Swapping residues in an antibody Fv against a BclA C-terminal domain

The target was a BclA C-terminal domain-containing protein: MGMKTIGRFTYDNATVSAVAAGEAIPVPNITVSTGCISCDGKNITINKPGVYEILCNFTFTATATGPIETQMYRGGNPIPGAHAVDTATTIGNYTSQAFHAVVTVPCNAPQAIINVKANYDTSVRVANIIVIKVA

The starting Fv, with heavy and light chains each numbered sequentially: VH: EVQLVESGGGLIQPGGSLRLSCAASGLSIEYNFISWVRQAPGKGLEWVSVIRHEAKDLYADSVKGRFTISRDNSKNTLYLQMNSLRAEDTAVYYCARFTLESASWGQGTLVTVSS VL: DIQMTQSPSSLSASVGDRVTITCQASQDITSDVNWYQQKPGKAPKLLIYDASRLATGVPSRFSGSGSGTDFTFTISSLQPEDIATYYCQQSYNSPRTFGQGTRLEIK

Computed backbone of the complex, before any changes:
């Protein structure tokens, strides 16, 4: 097995973290971070060309009834298919979401900035984002 | 539909106190971040305070120690207690709620601080 | 707090002109900028969110662009009803701070 390029960034605490709608979900704990993948606490930076798989799961408190959506962004643009939608029936209950993306970082633009946002104010019980270079 | 209605503005002397209210419908004050934003006559928008779900309230340095944001969840109403008022606190005060794709503002309530 | 510096402070243009307003953040905020229109005596109205995304019901002559620290708001063909003050707002963290505003007038 060659040198792996992997990052894992989390929040996992019984004391929930408040997140405003449209702010990036915090993942301040760096559990794994190799050379070209870093995180400032909510924005993950990939600094080398390659193909990367990005896996995430979250548990939030529901702040409204109706559809609740989280979405992964690359440089402020939504990544198609990298989102989850749930329907909250009770405000204050936990909602769990998971989704994945594959992104290509090209040689001529060798940086990508990744984050995840919710369309609502929320409190984060769990956030987990894993970035793996696969090619 | 989200609606925010401010009240409690008026004329007050320097050093006085006022409490502003923001009655909300179409959203829960308990679970949303709600801000007070003010605008002095002829001036720009200035953030004043935000109440946050399960987090510390935040205040602009210019009002810290004098203003207190609070809420009554049973009435779905946000408050701004303003103490030790100064002439530079003269402004229209808005309550506002921001989401990813939208913003809801009240109509504003005027606070005038003059002798 | 993230400071938002907006330019110009005032602007005069003719109907049909292309109008450009800029905003600079004191730190990298990715694409987390909103643009508001405020007419005298009214609350601000959201036009653009996340730097470039048009809010519901907003005419397509309004647009935005930028990332990092430098952001641009554009009216492609100025209309008489666009007389207002325009504000940028960062949505990167709390508190959501505003630029100083740009007063737009029609010649």

Every structure and outcome here is a prediction, and none rests on a binding measurement.

The first mutant combined heavy Y31→L and heavy F33→W. Y31 had packed against target T63, I91 and G92, while F33 lay against target A18, V19, A20 and D121 and hydrogen-bonded to D121 through its backbone. After these swaps, predicted affinity was far lower, and the starting design remained the incumbent. The complex could not be modelled reliably. Leucine may have covered too little surface, or tryptophan may have been too bulky.

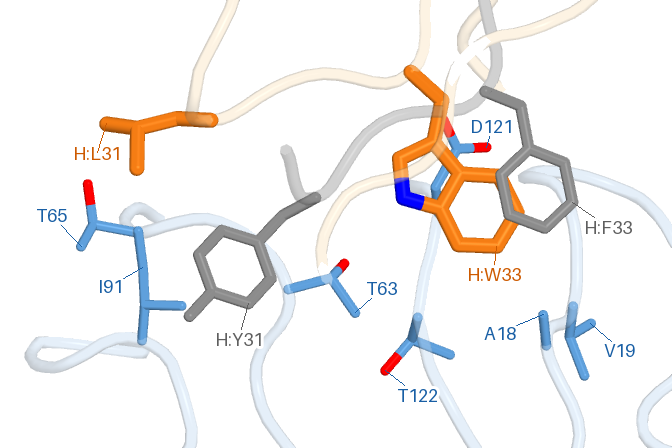
Heavy Y31→L and F33→W near target A18, V19, T63, I91 and D121, with old side chains gray, new ones orange and target residues blue. Each close-up shows one of several predicted models, with close polar atoms joined by dashes; the discussion ignores those that don't recur across predictions.

Next came light S31→P and light R96→K. S31 had grazed target G76, and R96 had hydrogen-bonded to the backbone of target A21. The computed verdict was a loss. P31 settled against target G75 and G76, K96 kept the A21 bond and reached target E23, and heavy H53 met target T63. These added contacts did not explain the result, though proline could have strained its loop.

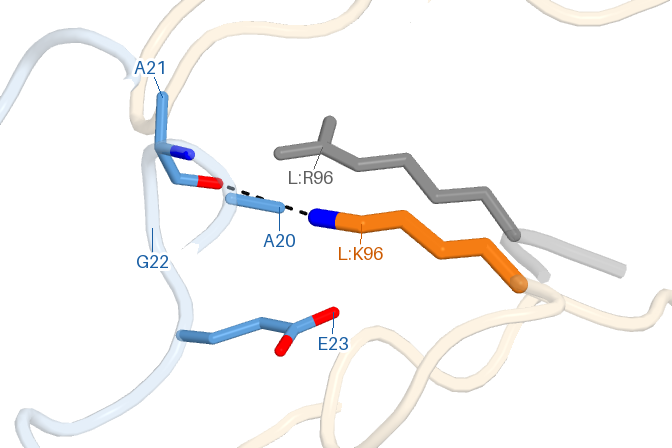
Light R96→K beside target A20, A21, G22 and E23.

Heavy Y31→K and heavy F33→N replaced the rings resting on target T63, I91 and G92 and on target A18 to A20. This was probably a far worse binder. No dependable binding geometry emerged. Charged and polar side chains would be poor partners for these largely nonpolar patches, though either swap could have been responsible.

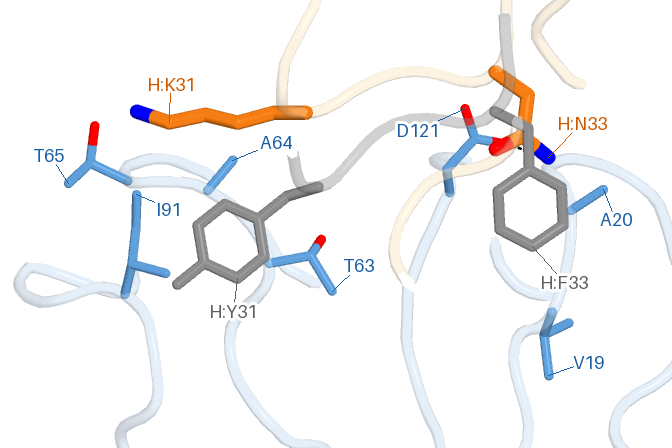
Heavy Y31→K and F33→N near target V19, A20, T63, I91 and D121.

Heavy S28→A was then paired with heavy Y31→L. S28 had only brushed target I91, which Y31 packed against along with T63 and G92. Predicted binding showed a large loss relative to the incumbent, and the Fv's position was again uncertain. F33 was intact this time and the S28 swap was modest, so suspicion fell on losing the broad tyrosine ring, without proving the case.

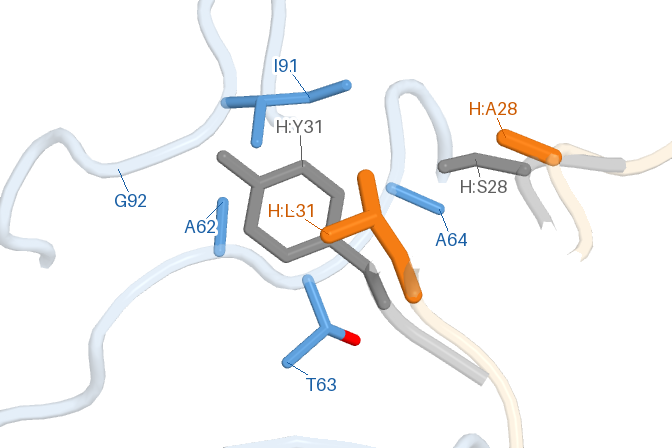
Heavy S28→A and Y31→L near target T63, I91 and G92.

Another mutant carried heavy S28→N and light S91→D. Both serines had made glancing contacts, the heavy one with target I91 and the light one with target G22 and E23. Versus the incumbent, this was probably much the weaker binder. It gave no trustworthy complex to inspect, but an aspartate near E23 could have brought like charges together.

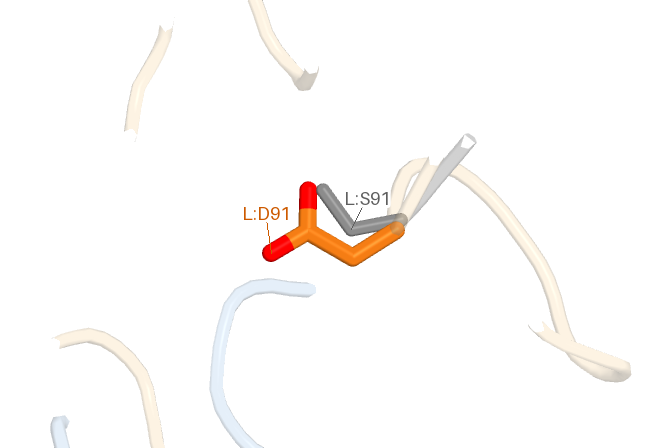
Light S91→D, with no target residue close enough to be drawn.

Heavy S28→W and heavy E54→I changed the serine skimming target I91 and a glutamate packed against V16, in a target loop. With both in place, predicted affinity fell sharply. W28 found no stable partner, while I54 still packed on V16. That small change in contacts hardly accounted for the drop. Possibly the exposed tryptophan or the branched isoleucine disturbed its own loop.

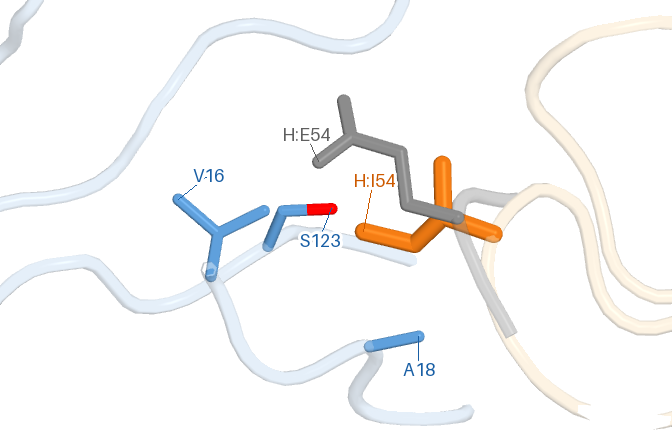
Heavy E54→I near target V16, A18 and S123.

Heavy E54→Y was tried with light N93→R. E54 had leaned on target V16, and N93 had lightly touched target E23 and K42. The computed verdict was a large loss. With no reliable model of the complex, I could only guess that tyrosine crowded V16 or that arginine was repelled by K42.

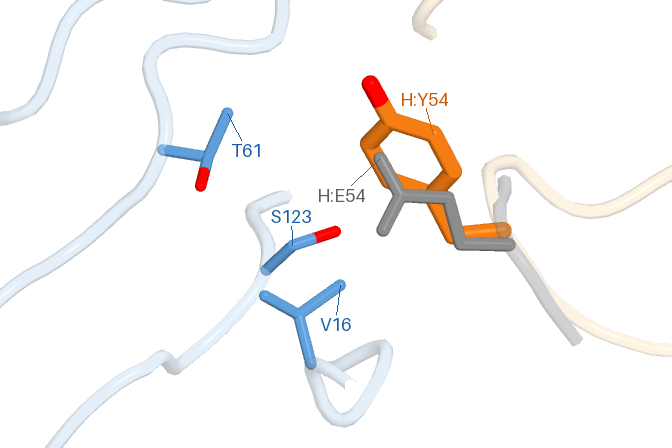
Heavy E54→Y near target V16, T61 and S123.

Heavy F33→A and light Y92→S substituted small residues for two rings. F33 had covered target A18 to A20 and D121, while Y92 had packed on target K42, bonded to it through the backbone, and hydrogen-bonded to target N43. This was probably a far poorer binder, and its placement on the target was unresolved. The swaps presumably stripped packing surface from both chains at once.

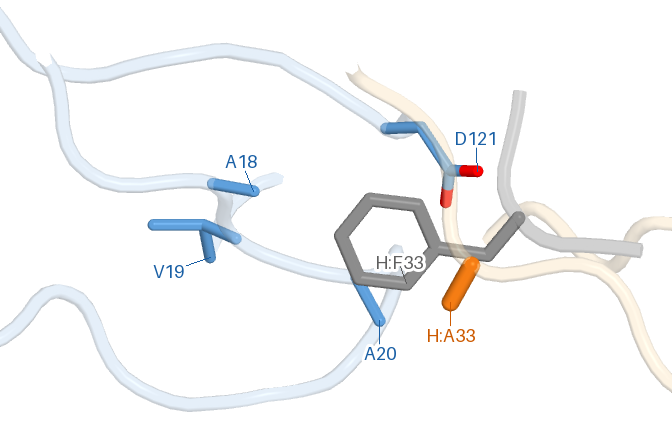
Heavy F33→A opposite target A18, V19, A20 and D121.

The next mutant joined light S31→R to light S94→T. S31 had just reached target G76, and S94 had hydrogen-bonded to target E23 through both backbone and side chain. Predicted binding showed a large gain, and this became the incumbent. R31 packed on G76 and hydrogen-bonded to target N77, T94 kept both E23 bonds, and light T30 came against target G75, although light D50 lost its salt bridge to target K117. Arginine's reach may have helped engage that target loop, while threonine kept the hydroxyl and perhaps steadied its own loop. Neither could be credited alone.

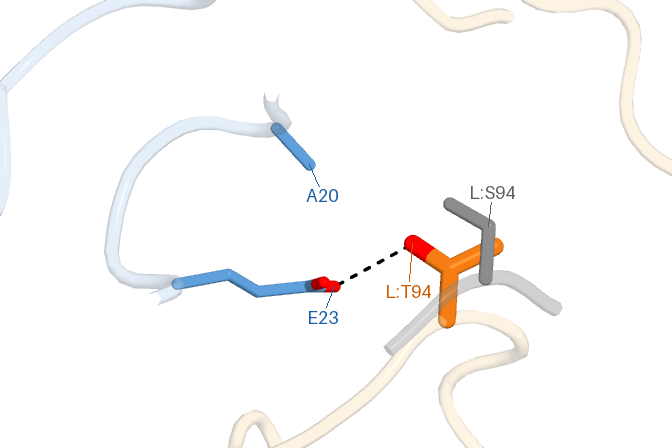
Light S94→T beside target A20 and E23.

On that background came heavy N32→D and heavy F33→M. N32 had hydrogen-bonded to the backbone of target T63, and F33 had lain across target A18 to A20 and D121. Versus the incumbent, this was probably the weaker binder by far. No convincing complex formed in the model. Aspartate lacks asparagine's hydrogen-bond donor, and flexible methionine may have been a poor substitute for a flat ring.

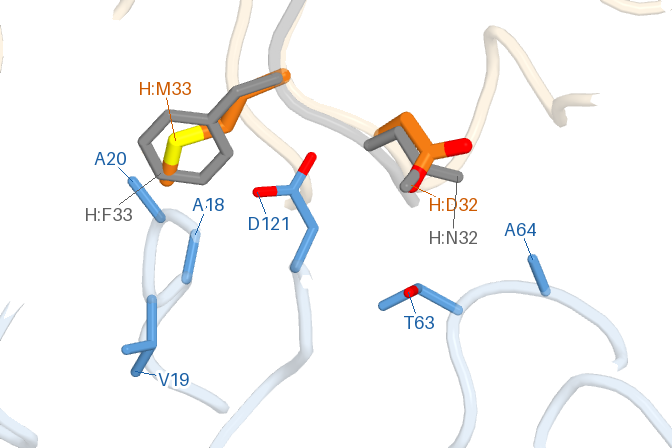
Heavy N32→D and F33→M near target A18, V19, A20, T63 and D121.

Heavy K56→P and heavy E101→F altered two residues that had made no persistent target contact. After these swaps, predicted affinity was higher, and both were carried forward. F101 packed against target N119 and Y120, P56 still had no steady partner, and light R53 lost contact with target P78. A ring plausibly suited the surface beside Y120 better than a carboxylate, though proline might also have helped by stiffening CDR-H2.

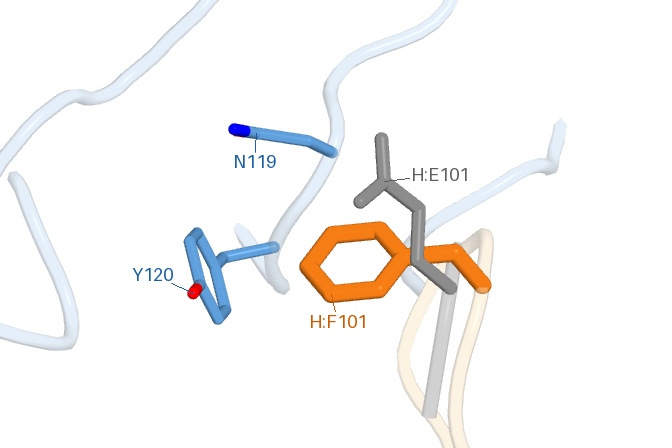
Heavy E101→F beside target N119 and Y120.

Light T30→I and light R31→A followed. T30 had packed on target G75, while R31 had packed on target G76 and N77 and hydrogen-bonded to N77. The computed verdict was a gain, making this the incumbent. I30 stayed on G75, and A31 only skimmed G75 and G76. Light D50 recovered its salt bridge to target K117, and light Y92 regained its packing and backbone bond with target K42, while heavy F101 lost target Y120. The arginine was therefore dispensable here. Removing its charge may have freed D50 for K117, and isoleucine may have fitted better against the exposed glycine backbone.

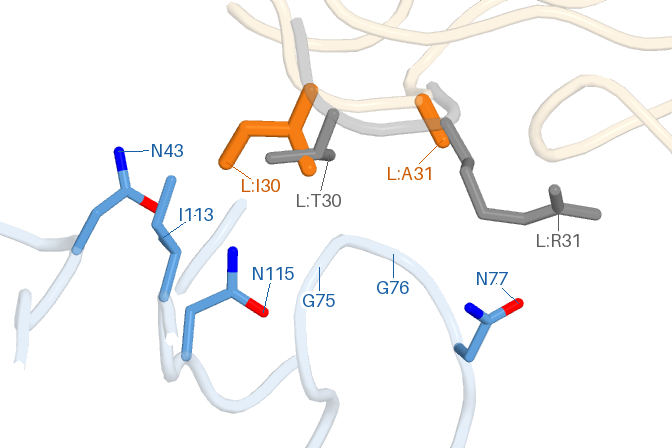
Light T30→I and R31→A near target G75, G76 and N77.

Heavy E54→V and heavy T99→Q changed residues packed on target V16 and Y120, respectively. This was probably a worse binder. V54 merely grazed target V16 and S123, and Q99 made only faint contact with target A21, N119 and Y120. Heavy R97 lost its packing on Y120, and heavy L100 lost its backbone-to-backbone bond with N119. A new salt bridge from light R96 to target E23 apparently did not offset the looser fit of CDR-H3.

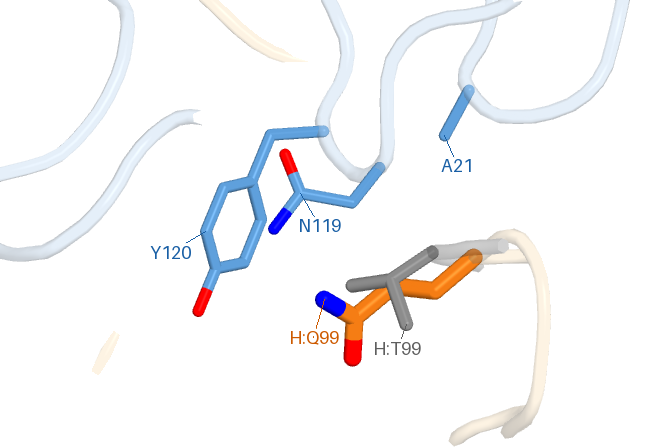
Heavy T99→Q near target A21, N119 and Y120.

Heavy F98→W was combined with heavy L100→P. F98 had brushed target A21 and D121, while L100 had packed on target G22 and N119 and made the backbone bond with N119. Predicted binding showed a loss relative to the incumbent. W98 only grazed A21. P100 packed on A21, G22 and N119, but the backbone bond vanished, perhaps because proline has no amide hydrogen. Heavy R97 and T99 left target Y120, and heavy N32 lost its bond to target T63. These losses seemed to outweigh a new hydrogen bond from heavy E54 to target S123 and a salt bridge from light R96 to target E23.

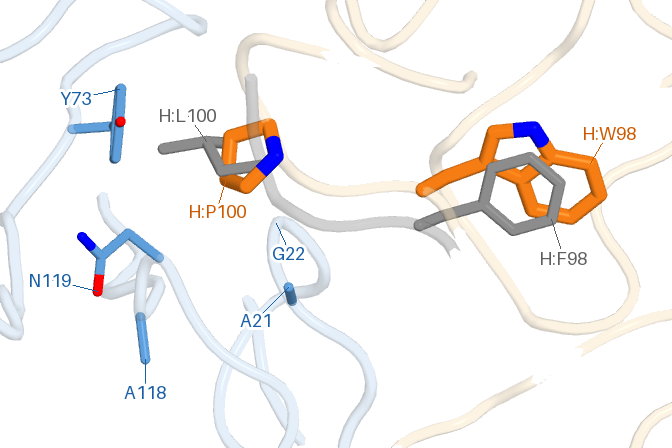
Heavy F98→W and L100→P near target A21, G22 and N119.

The best design carried heavy K56→P and E101→F with light T30→I, S31→A and S94→T. It had a confidently modelled interface and was predicted to bind far better than the start: VH: EVQLVESGGGLIQPGGSLRLSCAASGLSIEYNFISWVRQAPGKGLEWVSVIRHEAPDLYADSVKGRFTISRDNSKNTLYLQMNSLRAEDTAVYYCARFTLFSASWGQGTLVTVSS VL: DIQMTQSPSSLSASVGDRVTITCQASQDIIADVNWYQQKPGKAPKLLIYDASRLATGVPSRFSGSGSGTDFTFTISSLQPEDIATYYCQQSYNTPRTFGQGTRLEIK

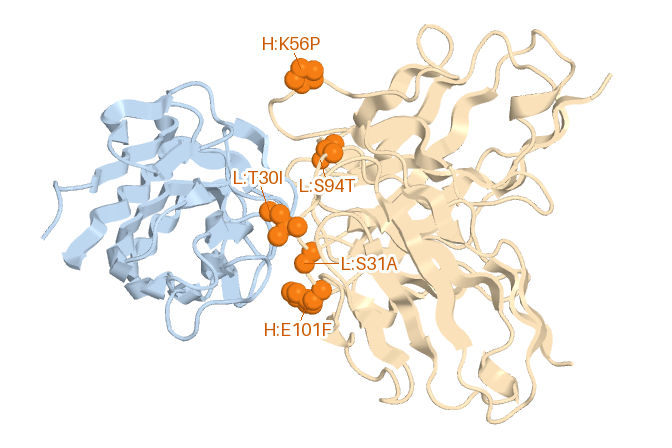
The whole final complex, with the target pale blue, the binder pale orange and side chains that differ from the start as orange spheres.

Allowing that every swap was tested in a pair, the predictions favored keeping heavy Y31 and F33 as aromatic rings on the target's T63, I91 and G92 patch and its A18 to A20 stretch, with heavy N32 bonding to the T63 backbone. They also favored heavy E54 against target V16, heavy R97 and T99 against target Y120, and heavy L100 with its backbone paired to target N119. Phenylalanine at heavy 101 and proline at heavy 56 helped together, though neither was a main contact in the final model.

On the light chain, the predictions favored nonpolar I30 and small A31 beside target G75 and G76, acidic D32 and D50 facing target K117, and aromatic Y92 at target K42 and N43. Light N93 bonded to target K42, a hydroxyl at light 94 suited target E23, light R96 held the target A21 backbone, and light R53 rested on target P78. They argued against replacing heavy Y31 or F33, adding charge at light 91 or 93, or altering heavy 28, heavy 54 or heavy 98 to 100 in the ways tried, particularly where new contacts came at the cost of the bond to target N119.